Variants of a nanobody designed against an MmcQ/YjbR family DNA-binding protein

The starting design is a 118-residue nanobody (VHH) that sits against the C-terminal end and neighbouring surface of its target, an MmcQ/YjbR family DNA-binding protein from Alphaproteobacteria. All structures and binding effects described here are computed, and experiments might show otherwise.

Target sequence: MRLRVDHVPASPRTPVSRFVHRPLDGPFHSATQFEPPFPGPVAGKGHPFWVLEHRGHELHFASPEEIAHVIEVLGQRALPKPRALGAQQAAVNSHWLSRMDKAWLSWKVRQEIVRKLTEVLA

Starting design: EVQLVESGGGLVQPGGSLTLSCAASGSTSGISSMAWYRQAPGKKRELVAGIISPNLILYADSVKGRFTISRDNAKNSVYLQMNSLRAEDTAVYYCAVKLTYDLDDRHWGQGTLVTVSS

Numbering is sequential along each chain, with no antibody scheme applied. The binder's Ser33, Tyr37 and Arg106 hydrogen-bond to the backbone near the end of the target chain, while its Leu47, Ile52 and Lys98 surround the terminal Ala122. Farther out, binder Leu56, Tyr101 and Leu103 rest on the target, and binder Asp102 forms a salt bridge with target Lys45. Each variant is built on and compared with the best design so far, called the template.

K98Y/R106W replaces two basic CDR3 residues with aromatic ones. Lys98 lies against target Ala122, and Arg106 hydrogen-bonds to the backbone of target Glu119 and Ala122. With these changes, the binder is expected to bind far less tightly, and the template stands. The variant cannot be placed reliably on the target. Losing positive charge and hydrogen-bonding groups near the end of the target helix is a plausible cause, though neither change can be blamed individually.

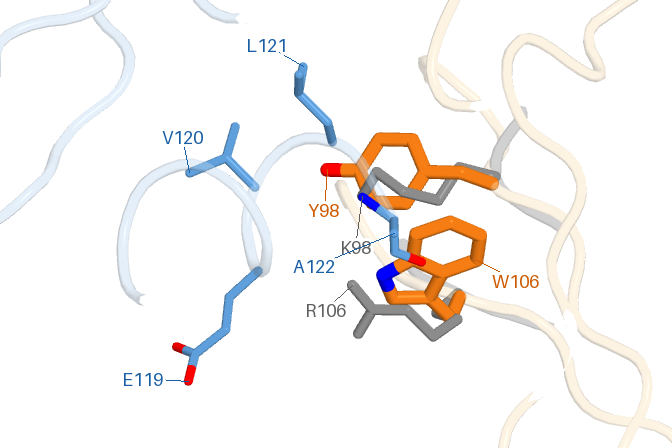
K98Y/R106W laid onto the template's pose near target Glu119, Val120, Leu121 and Ala122, with old side chains gray, new ones orange and target residues blue. Dashes in these pictures mark polar contacts in a single prediction; the description keeps to bonds found in a majority of the models.

S53G/Y101D alters Ser53 in CDR2, which only grazes target Glu65, and Tyr101 in CDR3, which rests on target Pro48, Trp50 and Pro64. The pair is predicted to hurt binding and is dropped. Its binding geometry is uncertain, but a short, charged aspartate would probably cover this nonpolar patch less well than a ring does.

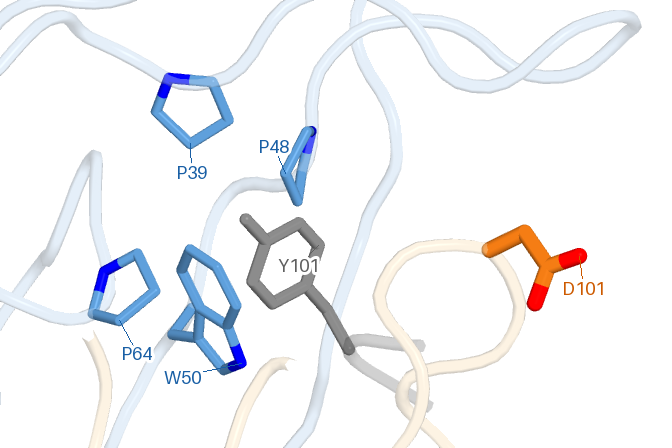
Y101D laid onto the template's pose, with target Pro39, Pro48, Trp50 and Pro64.

A35G/L58Y changes two residues with marginal contacts, Ala35 in CDR1 near target Ala122 and Leu58 in CDR2 near target Thr118. By the prediction, it is likely a setback, and it is not kept. No dependable pose emerges, so contacts cannot explain the result or apportion it between the changes.

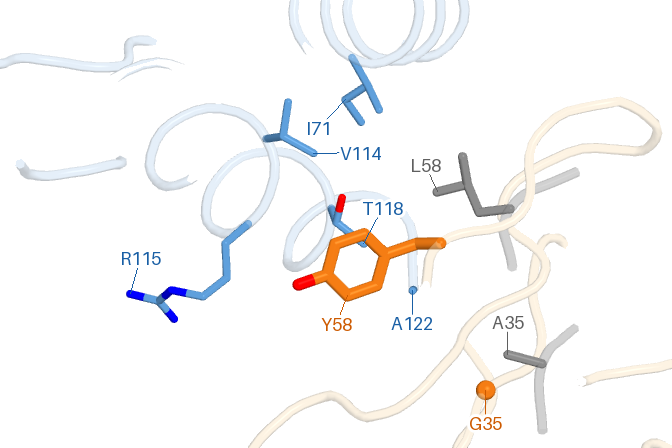
A35G/L58Y with target Ile71, Val114, Arg115, Thr118 and Ala122.

L103F enlarges a CDR3 leucine that contacts target Leu3, Arg4 and Val120. The change appears inconsequential for predicted binding, and the template keeps leucine. Phe103 meets the same residues, which suggests that this site accepts either hydrophobic side chain and offers little extra to a ring.

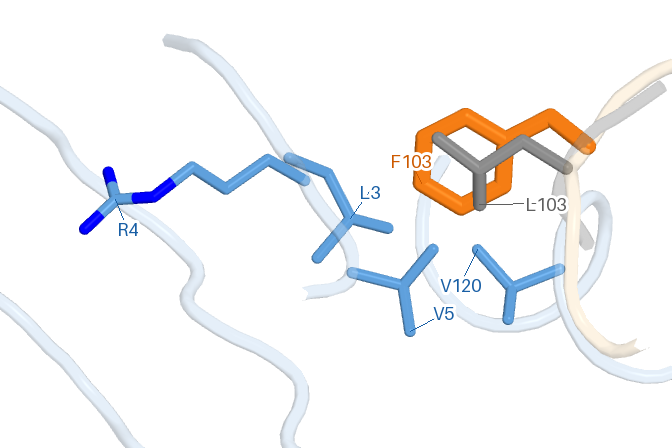
L103F beside target Leu3, Arg4, Val5 and Val120.

I52L moves the branch point of a CDR2 side chain that sits against target Leu121 and Ala122. The modelled interaction gains strength, and this variant becomes the template. Leu52 has the same partners, but binder Leu56 now reaches target Ile71 and binder Lys98 reaches target Val120, while the salt bridge from Asp102 to target Lys45 is lost. Leucine's shape may let the binder settle more closely against the target helices, outweighing the lost charge pair.

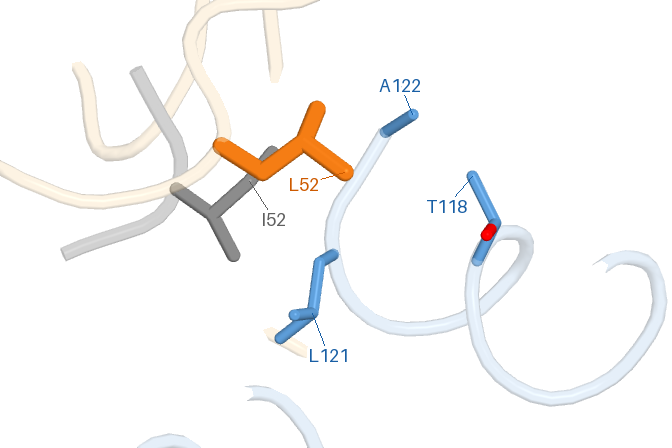
I52L with target Thr118, Leu121 and Ala122.

K98F puts a ring in place of the CDR3 lysine, which now runs along target Val120, Leu121 and Ala122. Computed binding trails that of the template by a wide margin, so lysine stays. The variant has no well-defined pose, but it shows that replacing Lys98 is costly even with Arg106 intact. The site may need lysine's flexibility, its charge or both.

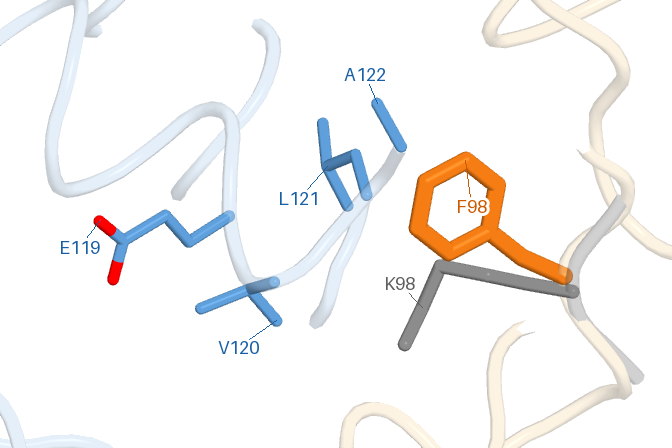
K98F laid onto the template's pose, with target Glu119, Val120, Leu121 and Ala122.

S53I/P54R changes adjacent CDR2 residues. Ser53 only brushes target Ala68, and Pro54 has no consistent contact. With S53I/P54R, the binder is expected to bind more tightly, and both changes enter the template. Ile53 lies against target Pro64, Glu65 and Leu121, and Arg54 also meets Glu65. The larger side chains probably fill unused space, and arginine may suit the nearby acid, although no salt bridge is seen. Their separate contributions are unresolved.

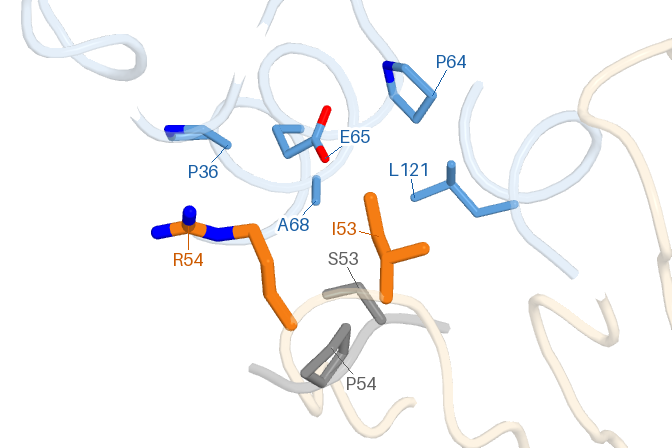
S53I/P54R with target Pro36, Pro64, Glu65, Ala68 and Leu121.

I53G/Y101D removes the Ile53 side chain from target Pro64, Glu65 and Leu121. It also replaces Tyr101, which in this template makes a backbone hydrogen bond with target Trp50 and contacts Trp50, Pro64, Val120 and Leu121. In the calculation the pair neither helps nor hurts binding, and it is not adopted. Gly53 only skims target Ala68 and Leu121, and Asp101 hardly reaches target Val42.

The binder, however, shifts. Its Ser32 meets target Pro64, its Thr100 meets target Pro39, and its Lys98 hydrogen-bonds to the backbone of target Val120, while its Leu103 and Arg106 lose their packing against target Leu3 and Ala122, respectively. The new contacts may offset the losses. Gly53 and Asp101 are unfavorable together in the starting design, so their effect seems to depend on the surrounding sequence, which here includes Leu52 and Arg54.

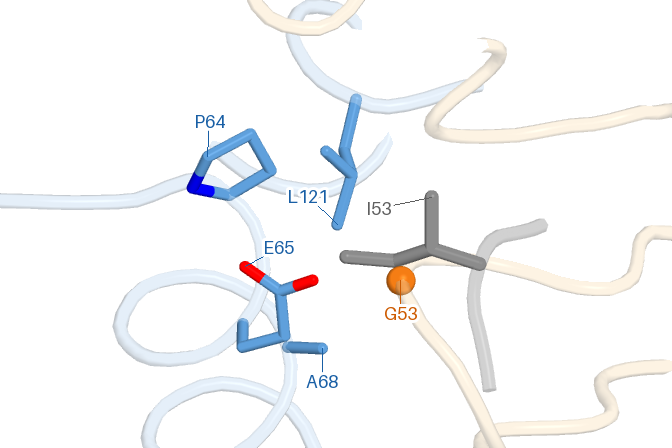
I53G with target Pro64, Glu65, Ala68 and Leu121.

I53L/L58T reshapes Ile53, again on target Pro64, Glu65 and Leu121, and shortens Leu58, which now contacts target Ile71 and Thr118. The pair is likely a wash for predicted binding, leaving the template unchanged. Leu53 keeps target Pro64 and Glu65, and Thr58 keeps target Thr118. Binder Lys98 trades contact with target Leu121 for a hydrogen bond to the Val120 backbone, and binder Tyr101 loses both its hydrogen bond and its packing with target Trp50. These adjustments may roughly cancel.

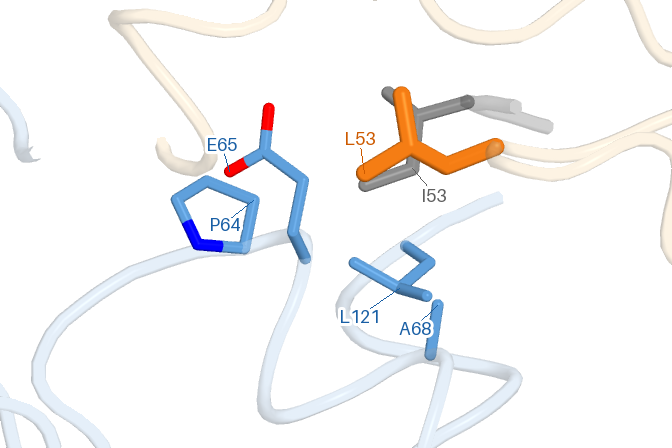
I53L with target Pro64, Glu65, Ala68 and Leu121.

L56N/Y101P makes a polar residue of Leu56 in CDR2, which lies on target Ala68, Ile71 and Glu72, and puts proline where Tyr101 meets target Trp50, Pro64, Val120 and Leu121. The combination appears highly detrimental to modelled binding and is discarded. Asn56 scarcely reaches target Ala68, Pro101 retains only target Pro64, and binder Arg106 no longer packs against target Ala122. Thinner hydrophobic contact at both sites is a likely cause, and proline may also distort CDR3.

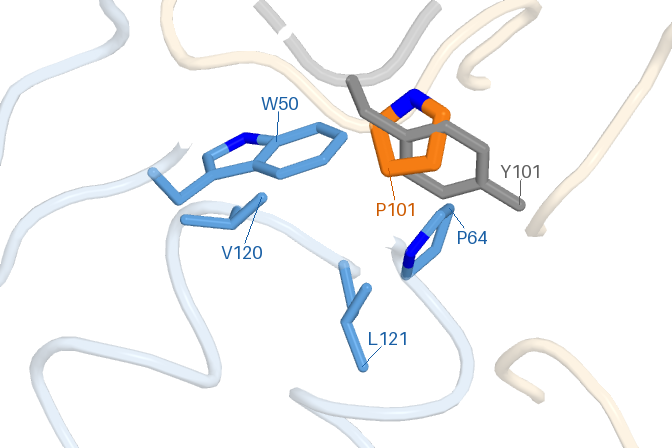
Y101P with target Trp50, Pro64, Val120 and Leu121.

K98I substitutes a shorter, branched residue for the lysine along target Val120, Leu121 and Ala122. The predicted interaction loses much of its strength, and the template is retained. Ile98 still touches target Leu121 and Ala122 but misses Val120, while binder Tyr37 gains packing against Ala122. Tyrosine, phenylalanine and isoleucine all lack lysine's flexible, positively charged chain, which may complement the backbone carbonyls and terminal carboxylate at this end of the target.

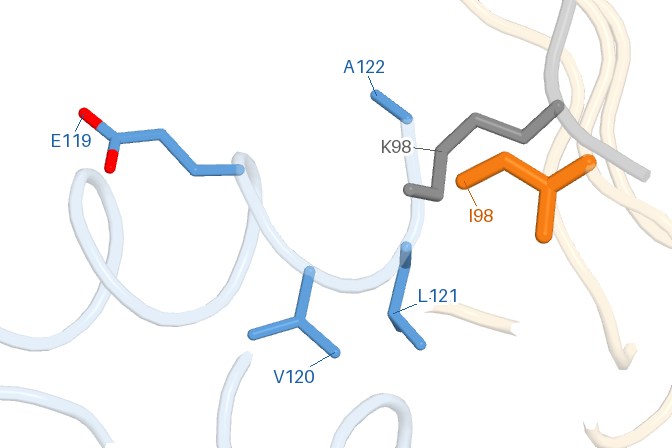
K98I with target Glu119, Val120, Leu121 and Ala122.

S33I replaces the CDR1 serine that hydrogen-bonds to the backbone of target Leu121. Computed binding falls far behind that of the template, and serine is kept. Ile33 touches the same leucine but makes no hydrogen bond. It probably covers a polar backbone group without supplying a partner, a cost that nonpolar contact does not repay.

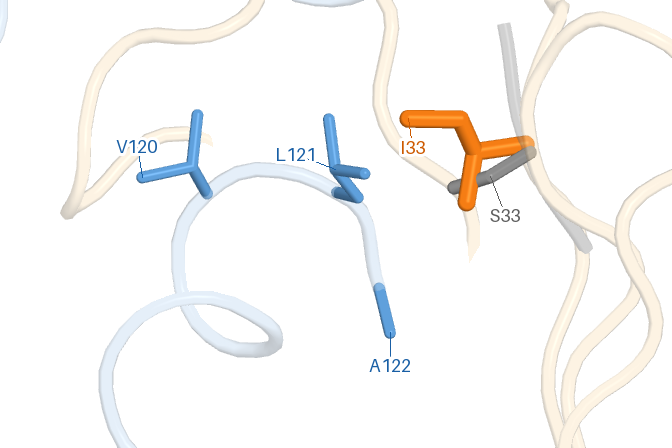
S33I with target Val120, Leu121 and Ala122.

S32L changes the neighbouring CDR1 serine, which has no persistent contact with the target. With S32L, the binder is expected to bind about as tightly as before, and the template stays as it is. Leu32 also finds no stable partner, so its added hydrophobic surface apparently goes unused.

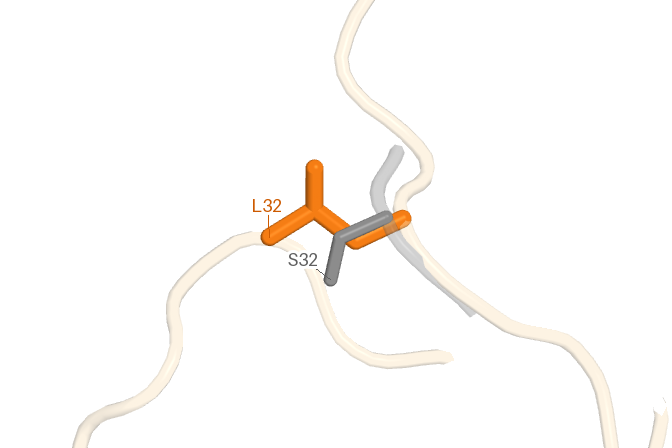
S32L, with no target residue close enough to be drawn.

Y101F removes the hydroxyl from the CDR3 tyrosine, which has a backbone hydrogen bond with target Trp50 and lies against Trp50, Pro64, Val120 and Leu121. The change is predicted to help binding and is carried into the template. Phe101 keeps target Pro64, Val120 and Leu121 while giving up Trp50 altogether. A wholly nonpolar ring probably suits this patch because no hydroxyl has to shed water on binding, and the Trp50 contact seems dispensable.

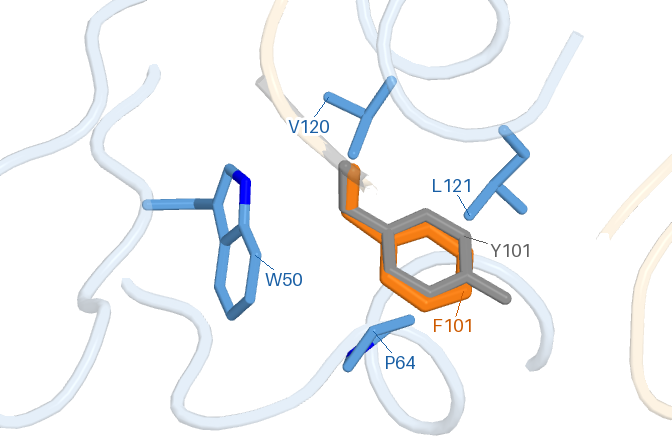
Y101F with target Trp50, Pro64, Val120 and Leu121.

L56W enlarges the CDR2 leucine resting on the target helix at Ala68, Ile71 and Glu72. It is likely a setback for computed binding and is not taken forward. Trp56 contacts target Ala68, Ile71 and Leu121, but binder Ile53, Leu58 and Leu103 lose target Leu121, Ile71 and Val120, respectively. The bulky indole seems to make room for itself at the expense of packing elsewhere.

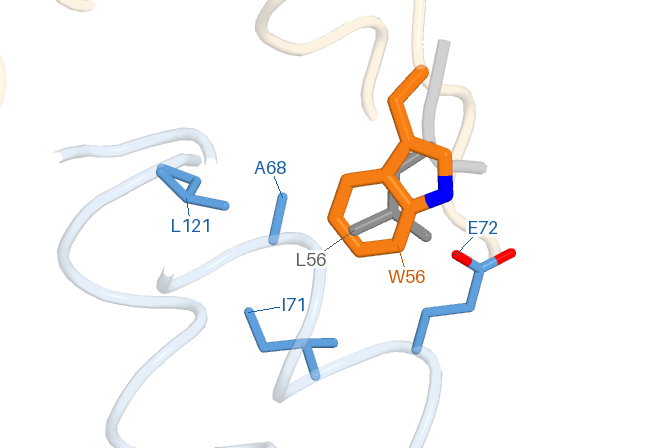
L56W with target Ala68, Ile71, Glu72 and Leu121.

A35D/R54K introduces an acid at Ala35 in CDR1, which has no lasting target contact, and swaps lysine for the arginine lying on target Glu65. The pair appears strongly detrimental to predicted binding and is rejected. No reliable pose is available to explain why. Because R54K preserves the charge, an aspartate close to the binder's core and the target's terminus is the more natural suspect, but neither change is tested alone.

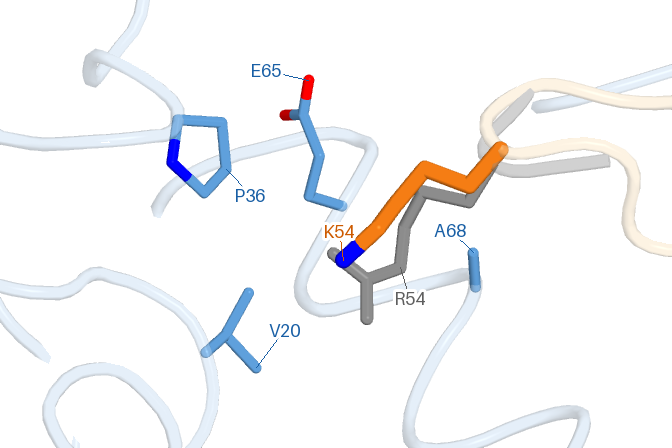
R54K with target Val20, Pro36, Glu65 and Ala68.

R54P/F101T restores proline where Arg54 meets target Glu65 and puts threonine where Phe101 covers target Pro64, Val120 and Leu121. The modelled interaction is much weaker than the template's, and neither change is kept. Pro54 makes only glancing contact with target Glu65 and Ala68, and Thr101 holds target Pro64 and Val120 but loses Leu121. Reduced coverage at either site, or at both, could account for the loss.

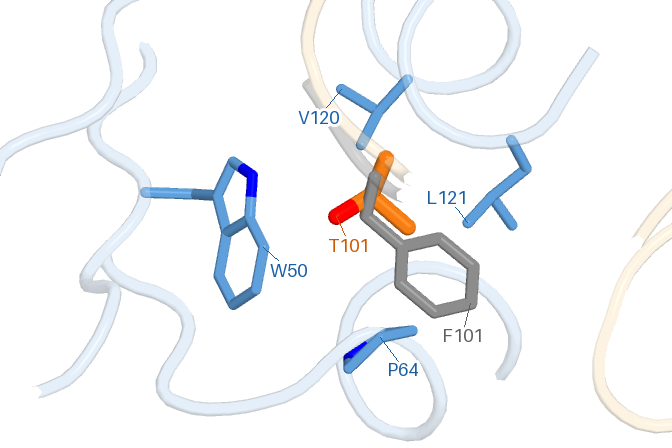
F101T with target Trp50, Pro64, Val120 and Leu121.

The best design of the series carries I52L/S53I/P54R/Y101F. It is predicted to bind far better than the starting design, and its interface is modelled with confidence.

Final design: EVQLVESGGGLVQPGGSLTLSCAASGSTSGISSMAWYRQAPGKKRELVAGILIRNLILYADSVKGRFTISRDNAKNSVYLQMNSLRAEDTAVYYCAVKLTFDLDDRHWGQGTLVTVSS

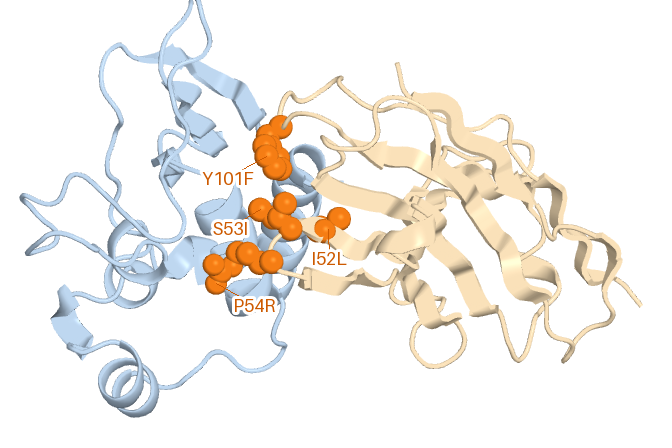
The whole final complex, with the target pale blue, the binder pale orange and the side chains that differ from the start as orange spheres.

The predictions favor a binder that holds the end of the target chain through its backbone and covers the adjacent nonpolar surface. On the binder, Ser33, framework Tyr37 and Arg106 supply hydrogen bonds to target Leu121, Ala122 and Glu119, while Lys98, Leu52 and framework Leu47 enclose the terminus. Single changes support a small polar residue at position 33, a long basic one at 98, and leucine over isoleucine at 52.

On the adjacent surface, they favor phenylalanine at binder position 101 against target Pro64, Val120 and Leu121, and a medium-sized aliphatic residue at 56 against target Ala68 and Ile71. An aliphatic residue at binder position 53 together with Arg54, beside target Glu65, is favored as a pair. Binder positions 32 and 103 tolerate the larger hydrophobic residues tried but gain nothing from them. The predictions argue against hydrophobic replacements for Ser33 or Lys98 and against tryptophan at 56. With less certainty, since these changes come only in pairs, they also disfavor glycine or aspartate at 35, asparagine at 56, tyrosine at 58, and proline or threonine at 101.